Engineer: How does a nanobody grip a surface where aromatic rings and leucines lie among acidic and amide side chains? It has to cover the oily groups while leaving the polar ones with water or a hydrogen-bond partner. The target is thiamine diphosphokinase from Fusobacterium, possibly just one domain of it.

Target sequence: MKRAYLFLNGELRGSQNFYQNLLQEKQGDIFCVDGGSRHLQSLGITPKELWGDLDSTSPILRVEWEKQGCQVFQFPIEKDFTDFELLLQSLEQRSYEEWIVIGGLGGDTDHLLSNLYLCIQYPKIQFLSEEESIFLSPSHYLFQNLQGHKVSFIPFSNSILSLSLKGFQYNLSSYHLQQGETLCHGNTIVKEKAEITFENGLLLVVLKNKKLISK

Starting nanobody: QLQLVESGGGLVQPGGSLRLSCAASGFTIYESQMAWVRQPHGKGLEYIATIFPYFDIDWYSDSVKGRFTISRDNAKNTLYLQMNSLKPEDTAMYYCAKTKGAIGGGRRLLYKGQGTQVTVSS

In silico complex, binder last:
Amino acid sequence: MKRAYLFLNGELRGSQNFYQNLLQEKQGDIFCVDGGSRHLQSLGITPKELWGDLDSTSPILRVEWEKQGCQVFQFPIEKDFTDFELLLQSLEQRSYEEWIVIGGLGGDTDHLLSNLYLCIQYPKIQFLSEEESIFLSPSHYLFQNLQGHKVSFIPFSNSILSLSLKGFQYNLSSYHLQQGETLCHGNTIVKEKAEITFENGLLLVVLKNKKLISK
Amino acid sequence: QLQLVESGGGLVQPGGSLRLSCAASGFTIYESQMAWVRQPHGKGLEYIATIFPYFDIDWYSDSVKGRFTISRDNAKNTLYLQMNSLKPEDTAMYYCAKTKGAIGGGRRLLYKGQGTQVTVSS
Repeated sequence: MKRAYLFLNGELRGSQNFYQNLLQEKQGDIFCVDGGSRHLQSLGITPKELWGDLDSTSPILRVEWEKQGCQVFQFPIEKDFTDFELLLQSLEQRSYEEWIVIGGLGGDTDHLLSNLYLCIQYPKIQFLSEEESIFLSPSHYLFQNLQGHKVSFIPFSNSILSLSLKGFQYNLSSYHLQQGETLCHGNTIVKEKAEITFENGLLLVVLKNKKLISK
Repeated sequence: QLQLVESGGGLVQPGGSLRLSCAASGFTIYESQMAWVRQPHGKGLEYIATIFPYFDIDWYSDSVKGRFTISRDNAKNTLYLQMNSLKPEDTAMYYCAKTKGAIGGGRRLLYKGQGTQVTVSS
């Protein structure tokens, strides 16, 4: 599986040990956007590519990374596209099967919202931290071995047609979910296999990666 | 005062070649997502090639991949389409366009020129 990790300047959320283990177990090419360099420096990792203006990355670090084979793509600060958008345009023309965004959450609210809306144009995006995963669901999606995890389903289109949820605390059978409804917020996975199905729409999944400890 | 002016269309035999040009003014092609789109008679617009801002990264539709090449000359602020191995199915009005958005996520056509006719026939 060809995998791209995209490091942005937002909060890393969780321990550095989590990210080091993730990158060792699920290997992939590492891309750095703007101040995402601070996270990669902290982890001791040299990215394959560095995208953005050079104000966010020290000249010494950039030179060290270039010596190790990192390719640098520099752009003006003022432009029609964010540096993240420019990287995504490039990745769409490459053969990566997974796009995992790290450090894309937290920080300024407007950046958080704009990053989430990029999922509409680039549905391969998965935002990942130790605490949560956020992605657009395929029309058929299966959770396995995640009993006790919290999950919310948020419509990112006007409607979600014929939404069925099986294996959750609150199930649905062919429900037409409208944008703005909160019916599908705050659910819990209760079965070993939990399934999402729907006919049409853009359904955002917010999965908490740590399960609740029940008492 | 944004303008896109296409040229280079004409009549060509099957298997022939044409090079389309698009002169842009009022904005910088290098910093823009640019596309060639075509409209065969009685049909909708088809995106056939896209060039991305700042990069030599190109996208082509399956109908033209391997036969057409999009390029730009940043000093002249001009976009090109080299069309080789032309087929009767390539007959259409060809437009130069400034666009935005993902290839798979629904590109938006921000500006379109007046077009240049390409006719491929014996």

Analyst: The structures are computed, and every effect on binding is a judgment drawn from a prediction of the interface, with nothing measured. Numbering runs sequentially along each chain and follows no antibody scheme. Each variant is compared with the working design, meaning the best so far.

Engineer: Take I103N. The binder's Ile103 rests against the target's Glu92 and hydrogen-bonds to it through the backbone. What does asparagine do?

Analyst: The modelled interface deteriorates, so isoleucine stays. No reliable pose emerges, but a polar amide may be a poor substitute for packing against the carbon stem of glutamate.

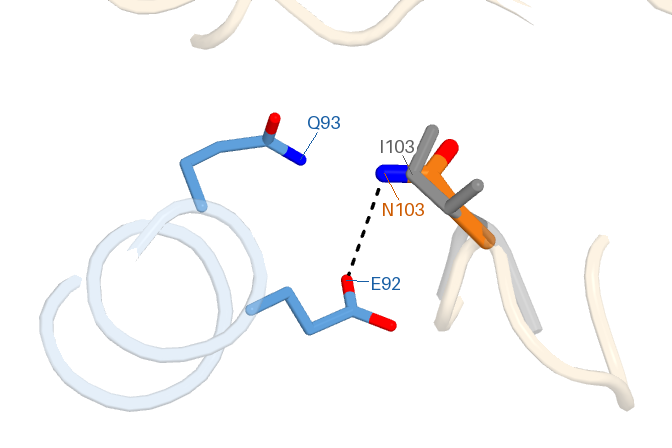
I103N beside target Glu92 and Gln93, with the old side chain gray, the new one orange and target residues blue. Only one of the repeated predictions is pictured each time, with dashes for its possible hydrogen bonds; the discussion ignores those that don't recur across predictions.

Engineer: What about G101M? The binder's Gly101 only grazes target Gln121.

Analyst: That is a predicted loss, and the swap is dropped. The binder's placement becomes uncertain. Perhaps the loop needs glycine's flexibility or has no room for a side chain here.

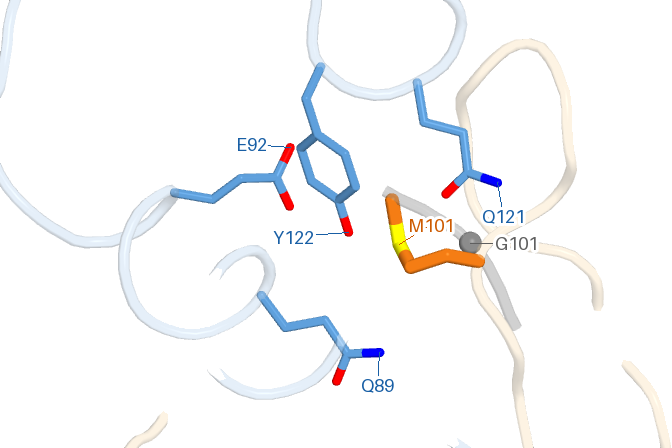
G101M with target Gln89, Glu92, Gln121 and Tyr122.

Engineer: The binder's Ala102 sits against target Gln121 and Tyr122, with a backbone hydrogen bond to Gln121. How does A102G fare?

Analyst: It is computed to be unfavorable, so alanine remains. There is no trustworthy pose to inspect, though removing the methyl group plausibly costs packing and loosens the backbone.

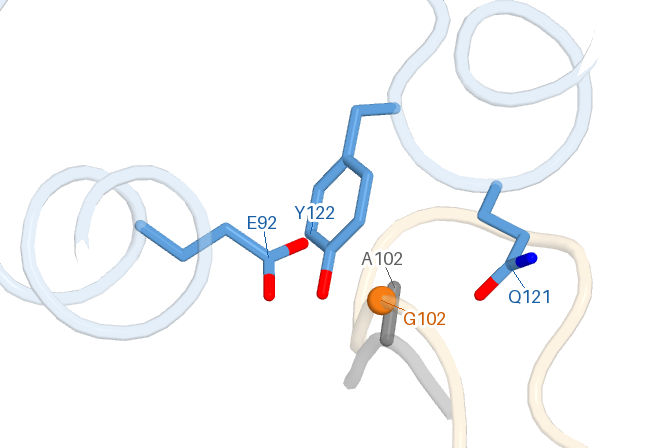
A102G with target Glu92, Gln121 and Tyr122.

Engineer: And G105R, where the binder's glycine just brushes target Gln121?

Analyst: The modelled interface improves, and G105R enters the working design. Arg105 hydrogen-bonds to the backbone of target Ile120 and lies against Ile120 and Gln121. Its long side chain probably helps by reaching a carbonyl that glycine cannot, adding packing along the way.

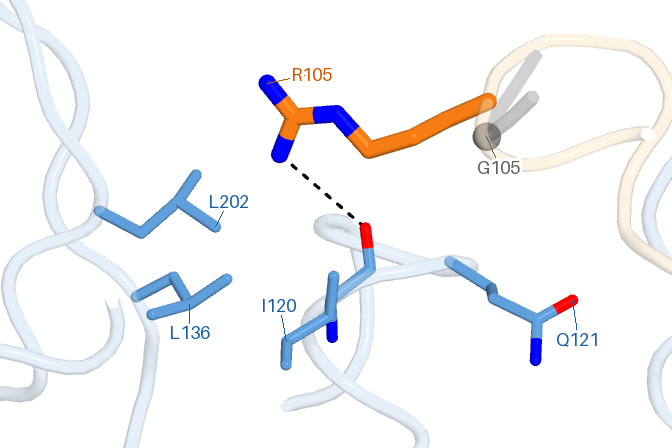
G105R with target Ile120, Gln121, Leu136 and Leu202.

Engineer: I103W puts tryptophan in place of the isoleucine that leans on target Glu92. What follows?

Analyst: A large predicted loss, and Ile103 is retained. The complex has no dependable arrangement. Both residues are hydrophobic, so the size or shape of the indole ring may be the trouble.

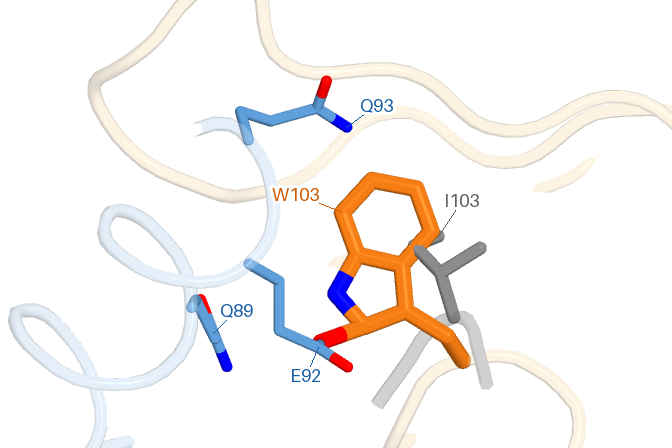
I103W with target Gln89, Glu92 and Gln93.

Engineer: The binder's Phe52 lies across target Gln89 and Gln93. What happens with F52P?

Analyst: Predicted binding is essentially unchanged, and the working design keeps phenylalanine. Pro52 makes only glancing contact with Gln89. That suggests the ring's packing is dispensable, although the contacts don't show what makes up for it.

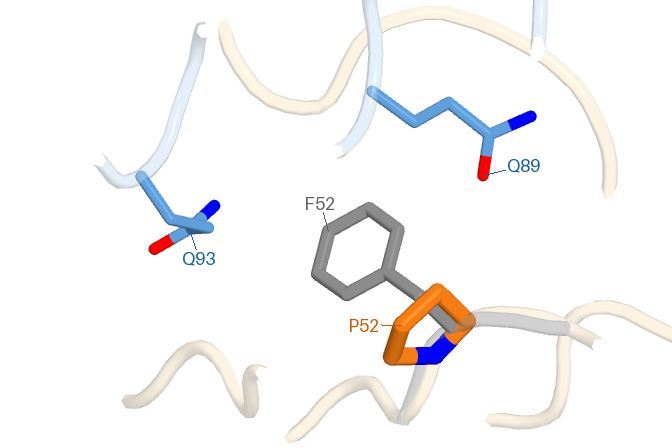
F52P with target Gln89 and Gln93.

Engineer: How about A102P, at the alanine whose backbone bonds to target Gln121?

Analyst: It is predicted to diminish binding sharply and is set aside. The binder cannot be placed with confidence. Proline restricts the backbone and lacks an amide hydrogen, either of which could disrupt the fit that alanine allows.

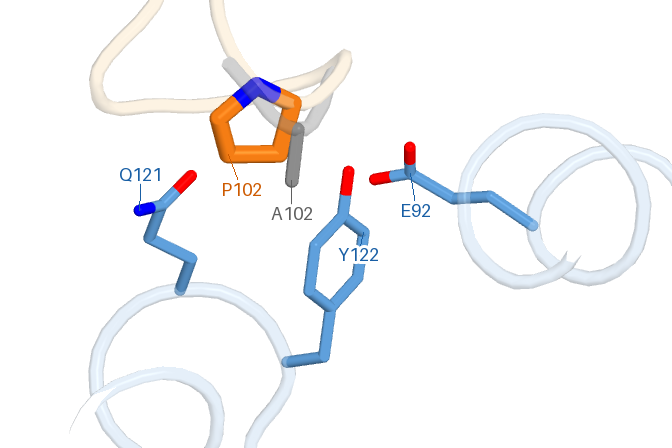
A102P with target Glu92, Gln121 and Tyr122.

Engineer: The binder's Glu31 has only marginal contact with target Phe81. What does E31L do?

Analyst: The modelled interface deteriorates badly, so Glu31 stays. No convincing pose results, and so faint an original contact doesn't explain a loss this large.

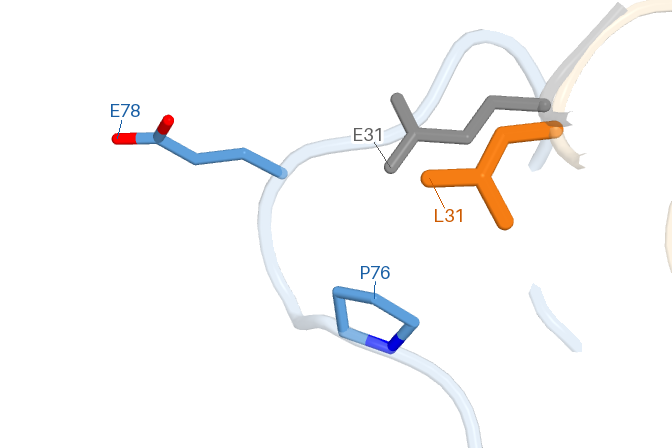
E31L with target Pro76 and Glu78.

Engineer: F52I trades the ring over target Gln89 and Gln93 for a branched side chain. How does that design compare?

Analyst: It is computed to be unfavorable and isn't kept. Its docking is uncertain. Since proline is tolerated, losing the ring is unlikely to be the whole cause, and isoleucine's shape may suit the local structure poorly.

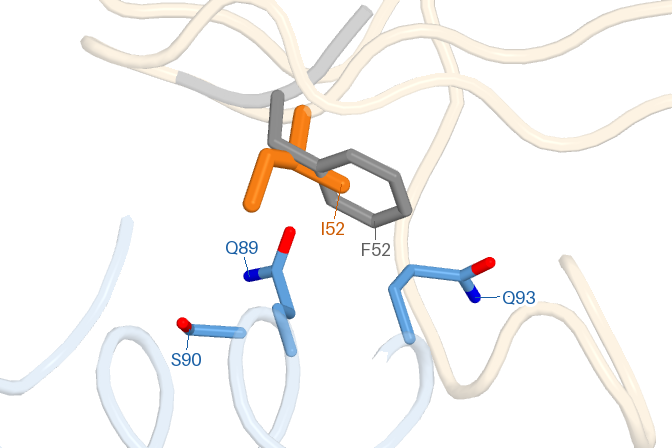
F52I with target Gln89, Ser90 and Gln93.

Engineer: I103R places a positive charge where isoleucine meets target Glu92. What is the result?

Analyst: A steep predicted loss, leaving Ile103 in place. There is no credible pose, and so no evidence of a salt bridge. With asparagine and tryptophan also disfavored, this position seems to prefer a compact nonpolar side chain, even beside an acid.

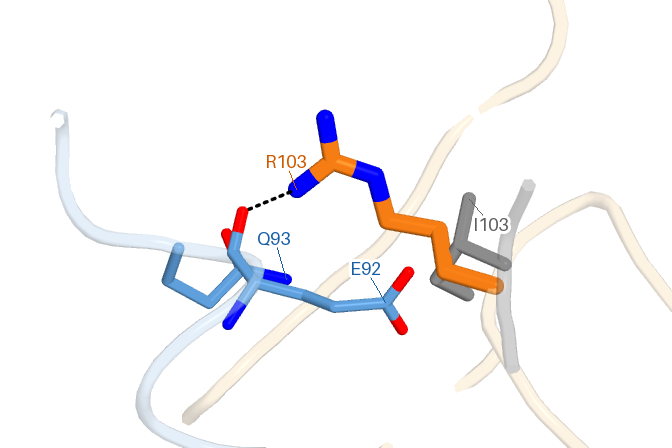
I103R with target Glu92 and Gln93.

Engineer: In the working design, the binder's Phe55 contacts target Trp51 and Ser90. What about F55M?

Analyst: It is predicted to boost binding greatly and joins G105R in the working design. Met55 keeps the contact with Trp51 and meets Leu86 in place of Ser90. A flexible thioether probably settles against these hydrophobic residues more easily than a rigid ring does.

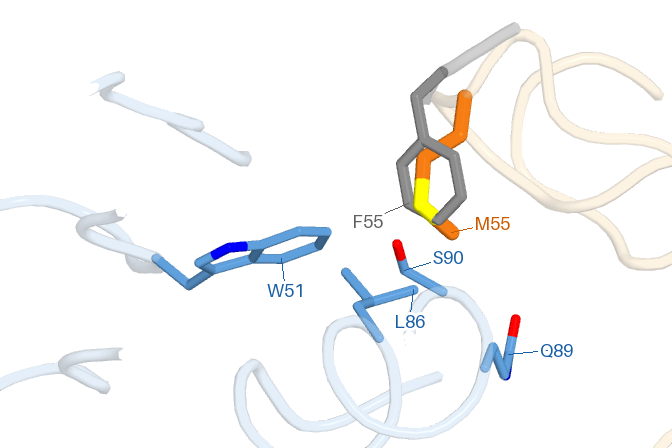
F55M with target Trp51, Leu86, Gln89 and Ser90.

Engineer: A102Y introduces an aromatic ring where alanine touches target Gln121 and Tyr122. How does it do?

Analyst: The swap is computed to be strongly unfavorable and is discarded. The binding geometry is unresolved, but a space that suits a methyl group may well be too tight for tyrosine.

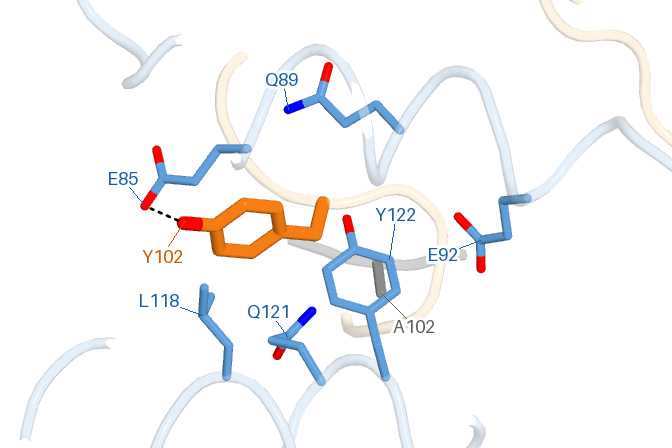
A102Y with target Glu85, Gln89, Glu92, Leu118, Gln121 and Tyr122.

Engineer: The binder's Lys100 lies against target Phe81. What comes of K100R?

Analyst: A predicted gain, so the working design now carries F55M/K100R/G105R. Arg100 still rests on Phe81, and it adds a salt bridge to target Glu85 and a hydrogen bond to the backbone of target Asp80. The charge is the same, so the benefit likely comes from the broad guanidinium group, which can donate hydrogen bonds in several directions.

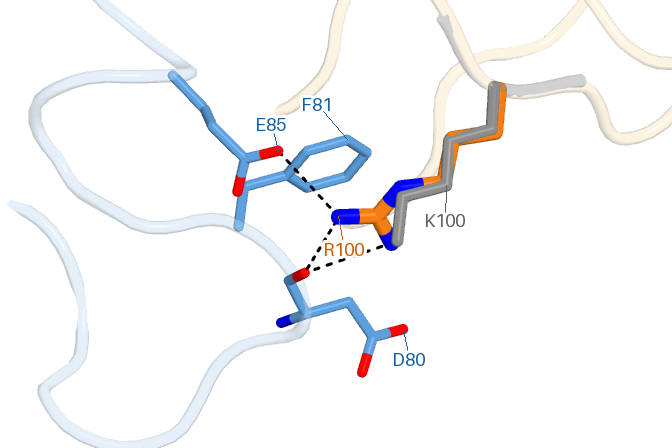
K100R with target Asp80, Phe81 and Glu85.

Engineer: And A102Q, with a flexible polar side chain replacing the methyl against target Gln121 and Tyr122?

Analyst: The modelled interface deteriorates severely, and alanine is kept. Again no pose can be trusted. Taken with glycine, proline and tyrosine, this suggests a need for a very small side chain on an ordinary backbone.

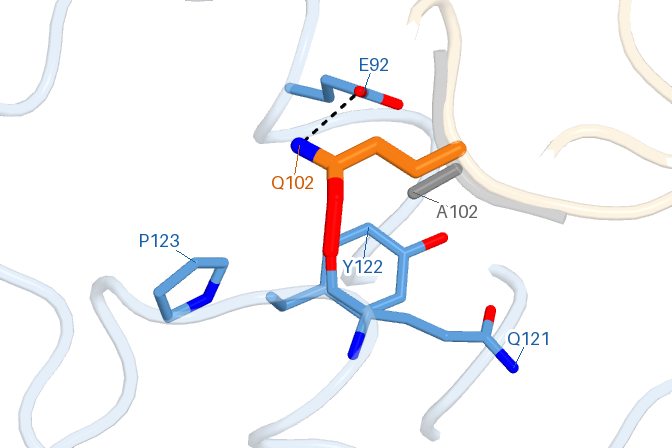
A102Q with target Glu92, Gln121, Tyr122 and Pro123.

Engineer: E31G removes the binder side chain at the position that skims target Phe81. What is the effect?

Analyst: It is computed to be about neutral and isn't carried forward. Gly31 still only skims Phe81. The acid therefore seems unnecessary, and the loss with leucine probably reflects something about leucine itself.

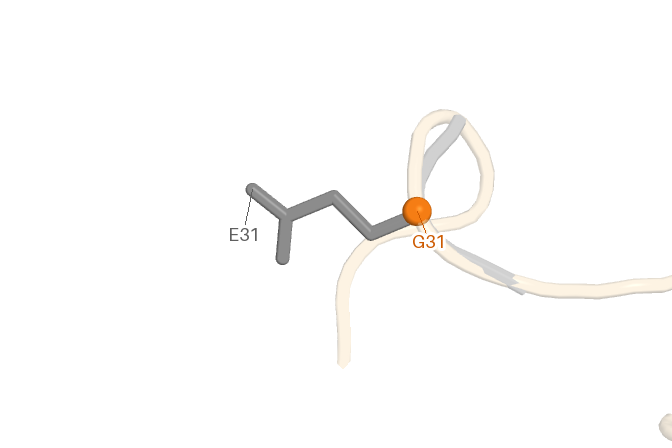
E31G, with no target residue near enough to be drawn.

Engineer: The binder's Gly104 hydrogen-bonds through its backbone to target Glu92. What does G104R do?

Analyst: Predicted binding holds roughly level, so Gly104 stays. Arg104 preserves that bond, while adding a salt bridge with Glu92 and a hydrogen bond to its backbone. The cost of ordering and partly desolvating a long charged side chain may cancel what those contacts offer.

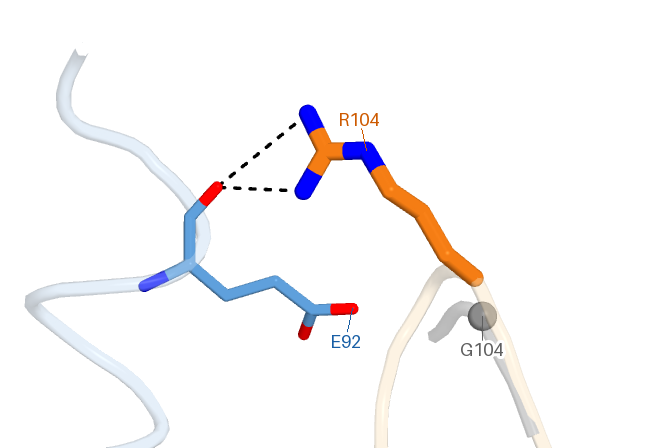
G104R with target Glu92.

Engineer: F52N puts a small amide where the ring covers target Gln89 and Gln93. How does it compare?

Analyst: It is predicted to diminish binding, and Phe52 remains. Asn52 scarcely reaches target Gln89 and Ser90. Proline gives up similar packing without penalty, so contacts alone don't account for the difference.

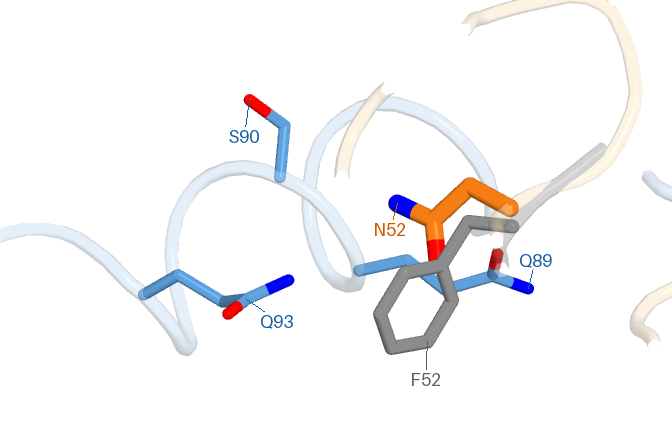
F52N with target Gln89, Ser90 and Gln93.

Engineer: The binder's Tyr54 touches target Phe75, Pro76, Lys79 and Leu86. What happens with Y54A?

Analyst: The predicted loss is large, and tyrosine stays. The variant has no reliable pose of its own. A methyl group presumably cannot fill the space the ring occupies between the target's loop and helix.

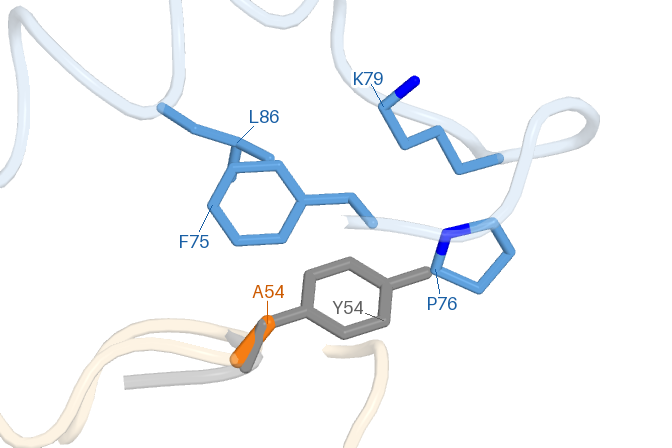
Y54A laid onto the earlier design's pose, with target Phe75, Pro76, Lys79 and Leu86.

Engineer: Which design ranks highest overall?

Analyst: The one carrying F55M/K100R/G105R. Its interface is confidently modelled and is computed to be far more favorable than that of the starting nanobody.

Its sequence: QLQLVESGGGLVQPGGSLRLSCAASGFTIYESQMAWVRQPHGKGLEYIATIFPYMDIDWYSDSVKGRFTISRDNAKNTLYLQMNSLKPEDTAMYYCAKTRGAIGRGRRLLYKGQGTQVTVSS

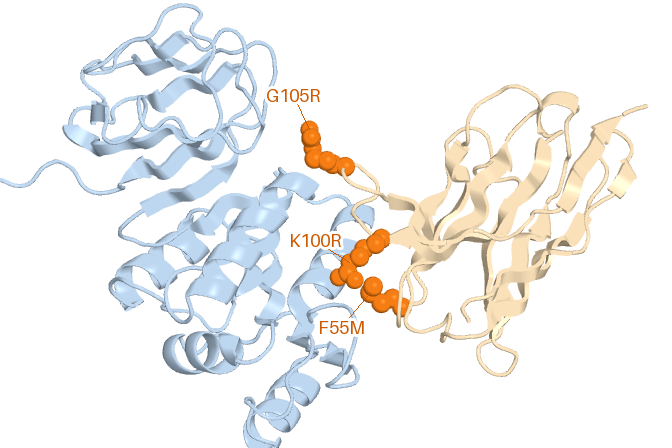
The whole final complex, with the target pale blue, the binder pale orange and the side chains changed by F55M/K100R/G105R as orange spheres.

Engineer: So what does this target want from a binder?

Analyst: The predictions favor hydrophobic packing around target Leu86, supported by well-placed polar contacts. On the binder, that means a large ring such as Tyr54 against target Phe75 and Pro76, and a flexible Met55 against target Trp51 and Leu86. The binder's Pro53, Ile57 and Trp59 also pack against the target, though no swap tests them. Arginine is favored at binder position 100, reaching target Asp80, Phe81 and Glu85, and at 105, reaching the backbone of target Ile120.

Between those arginines, the predictions favor keeping Gly101, Ala102 and Ile103, with the backbone at 102 to 104 bonding to target Gln121 and Glu92. They argue against methionine at 101, any of the tested replacements for Ala102, polar or bulky residues at 103, trimming Tyr54 to alanine, leucine at 31, and isoleucine or asparagine at 52. Gly31, Pro52 and Arg104 are each tolerated without predicted benefit, and Arg104 shows that an added salt bridge need not improve the modelled interface.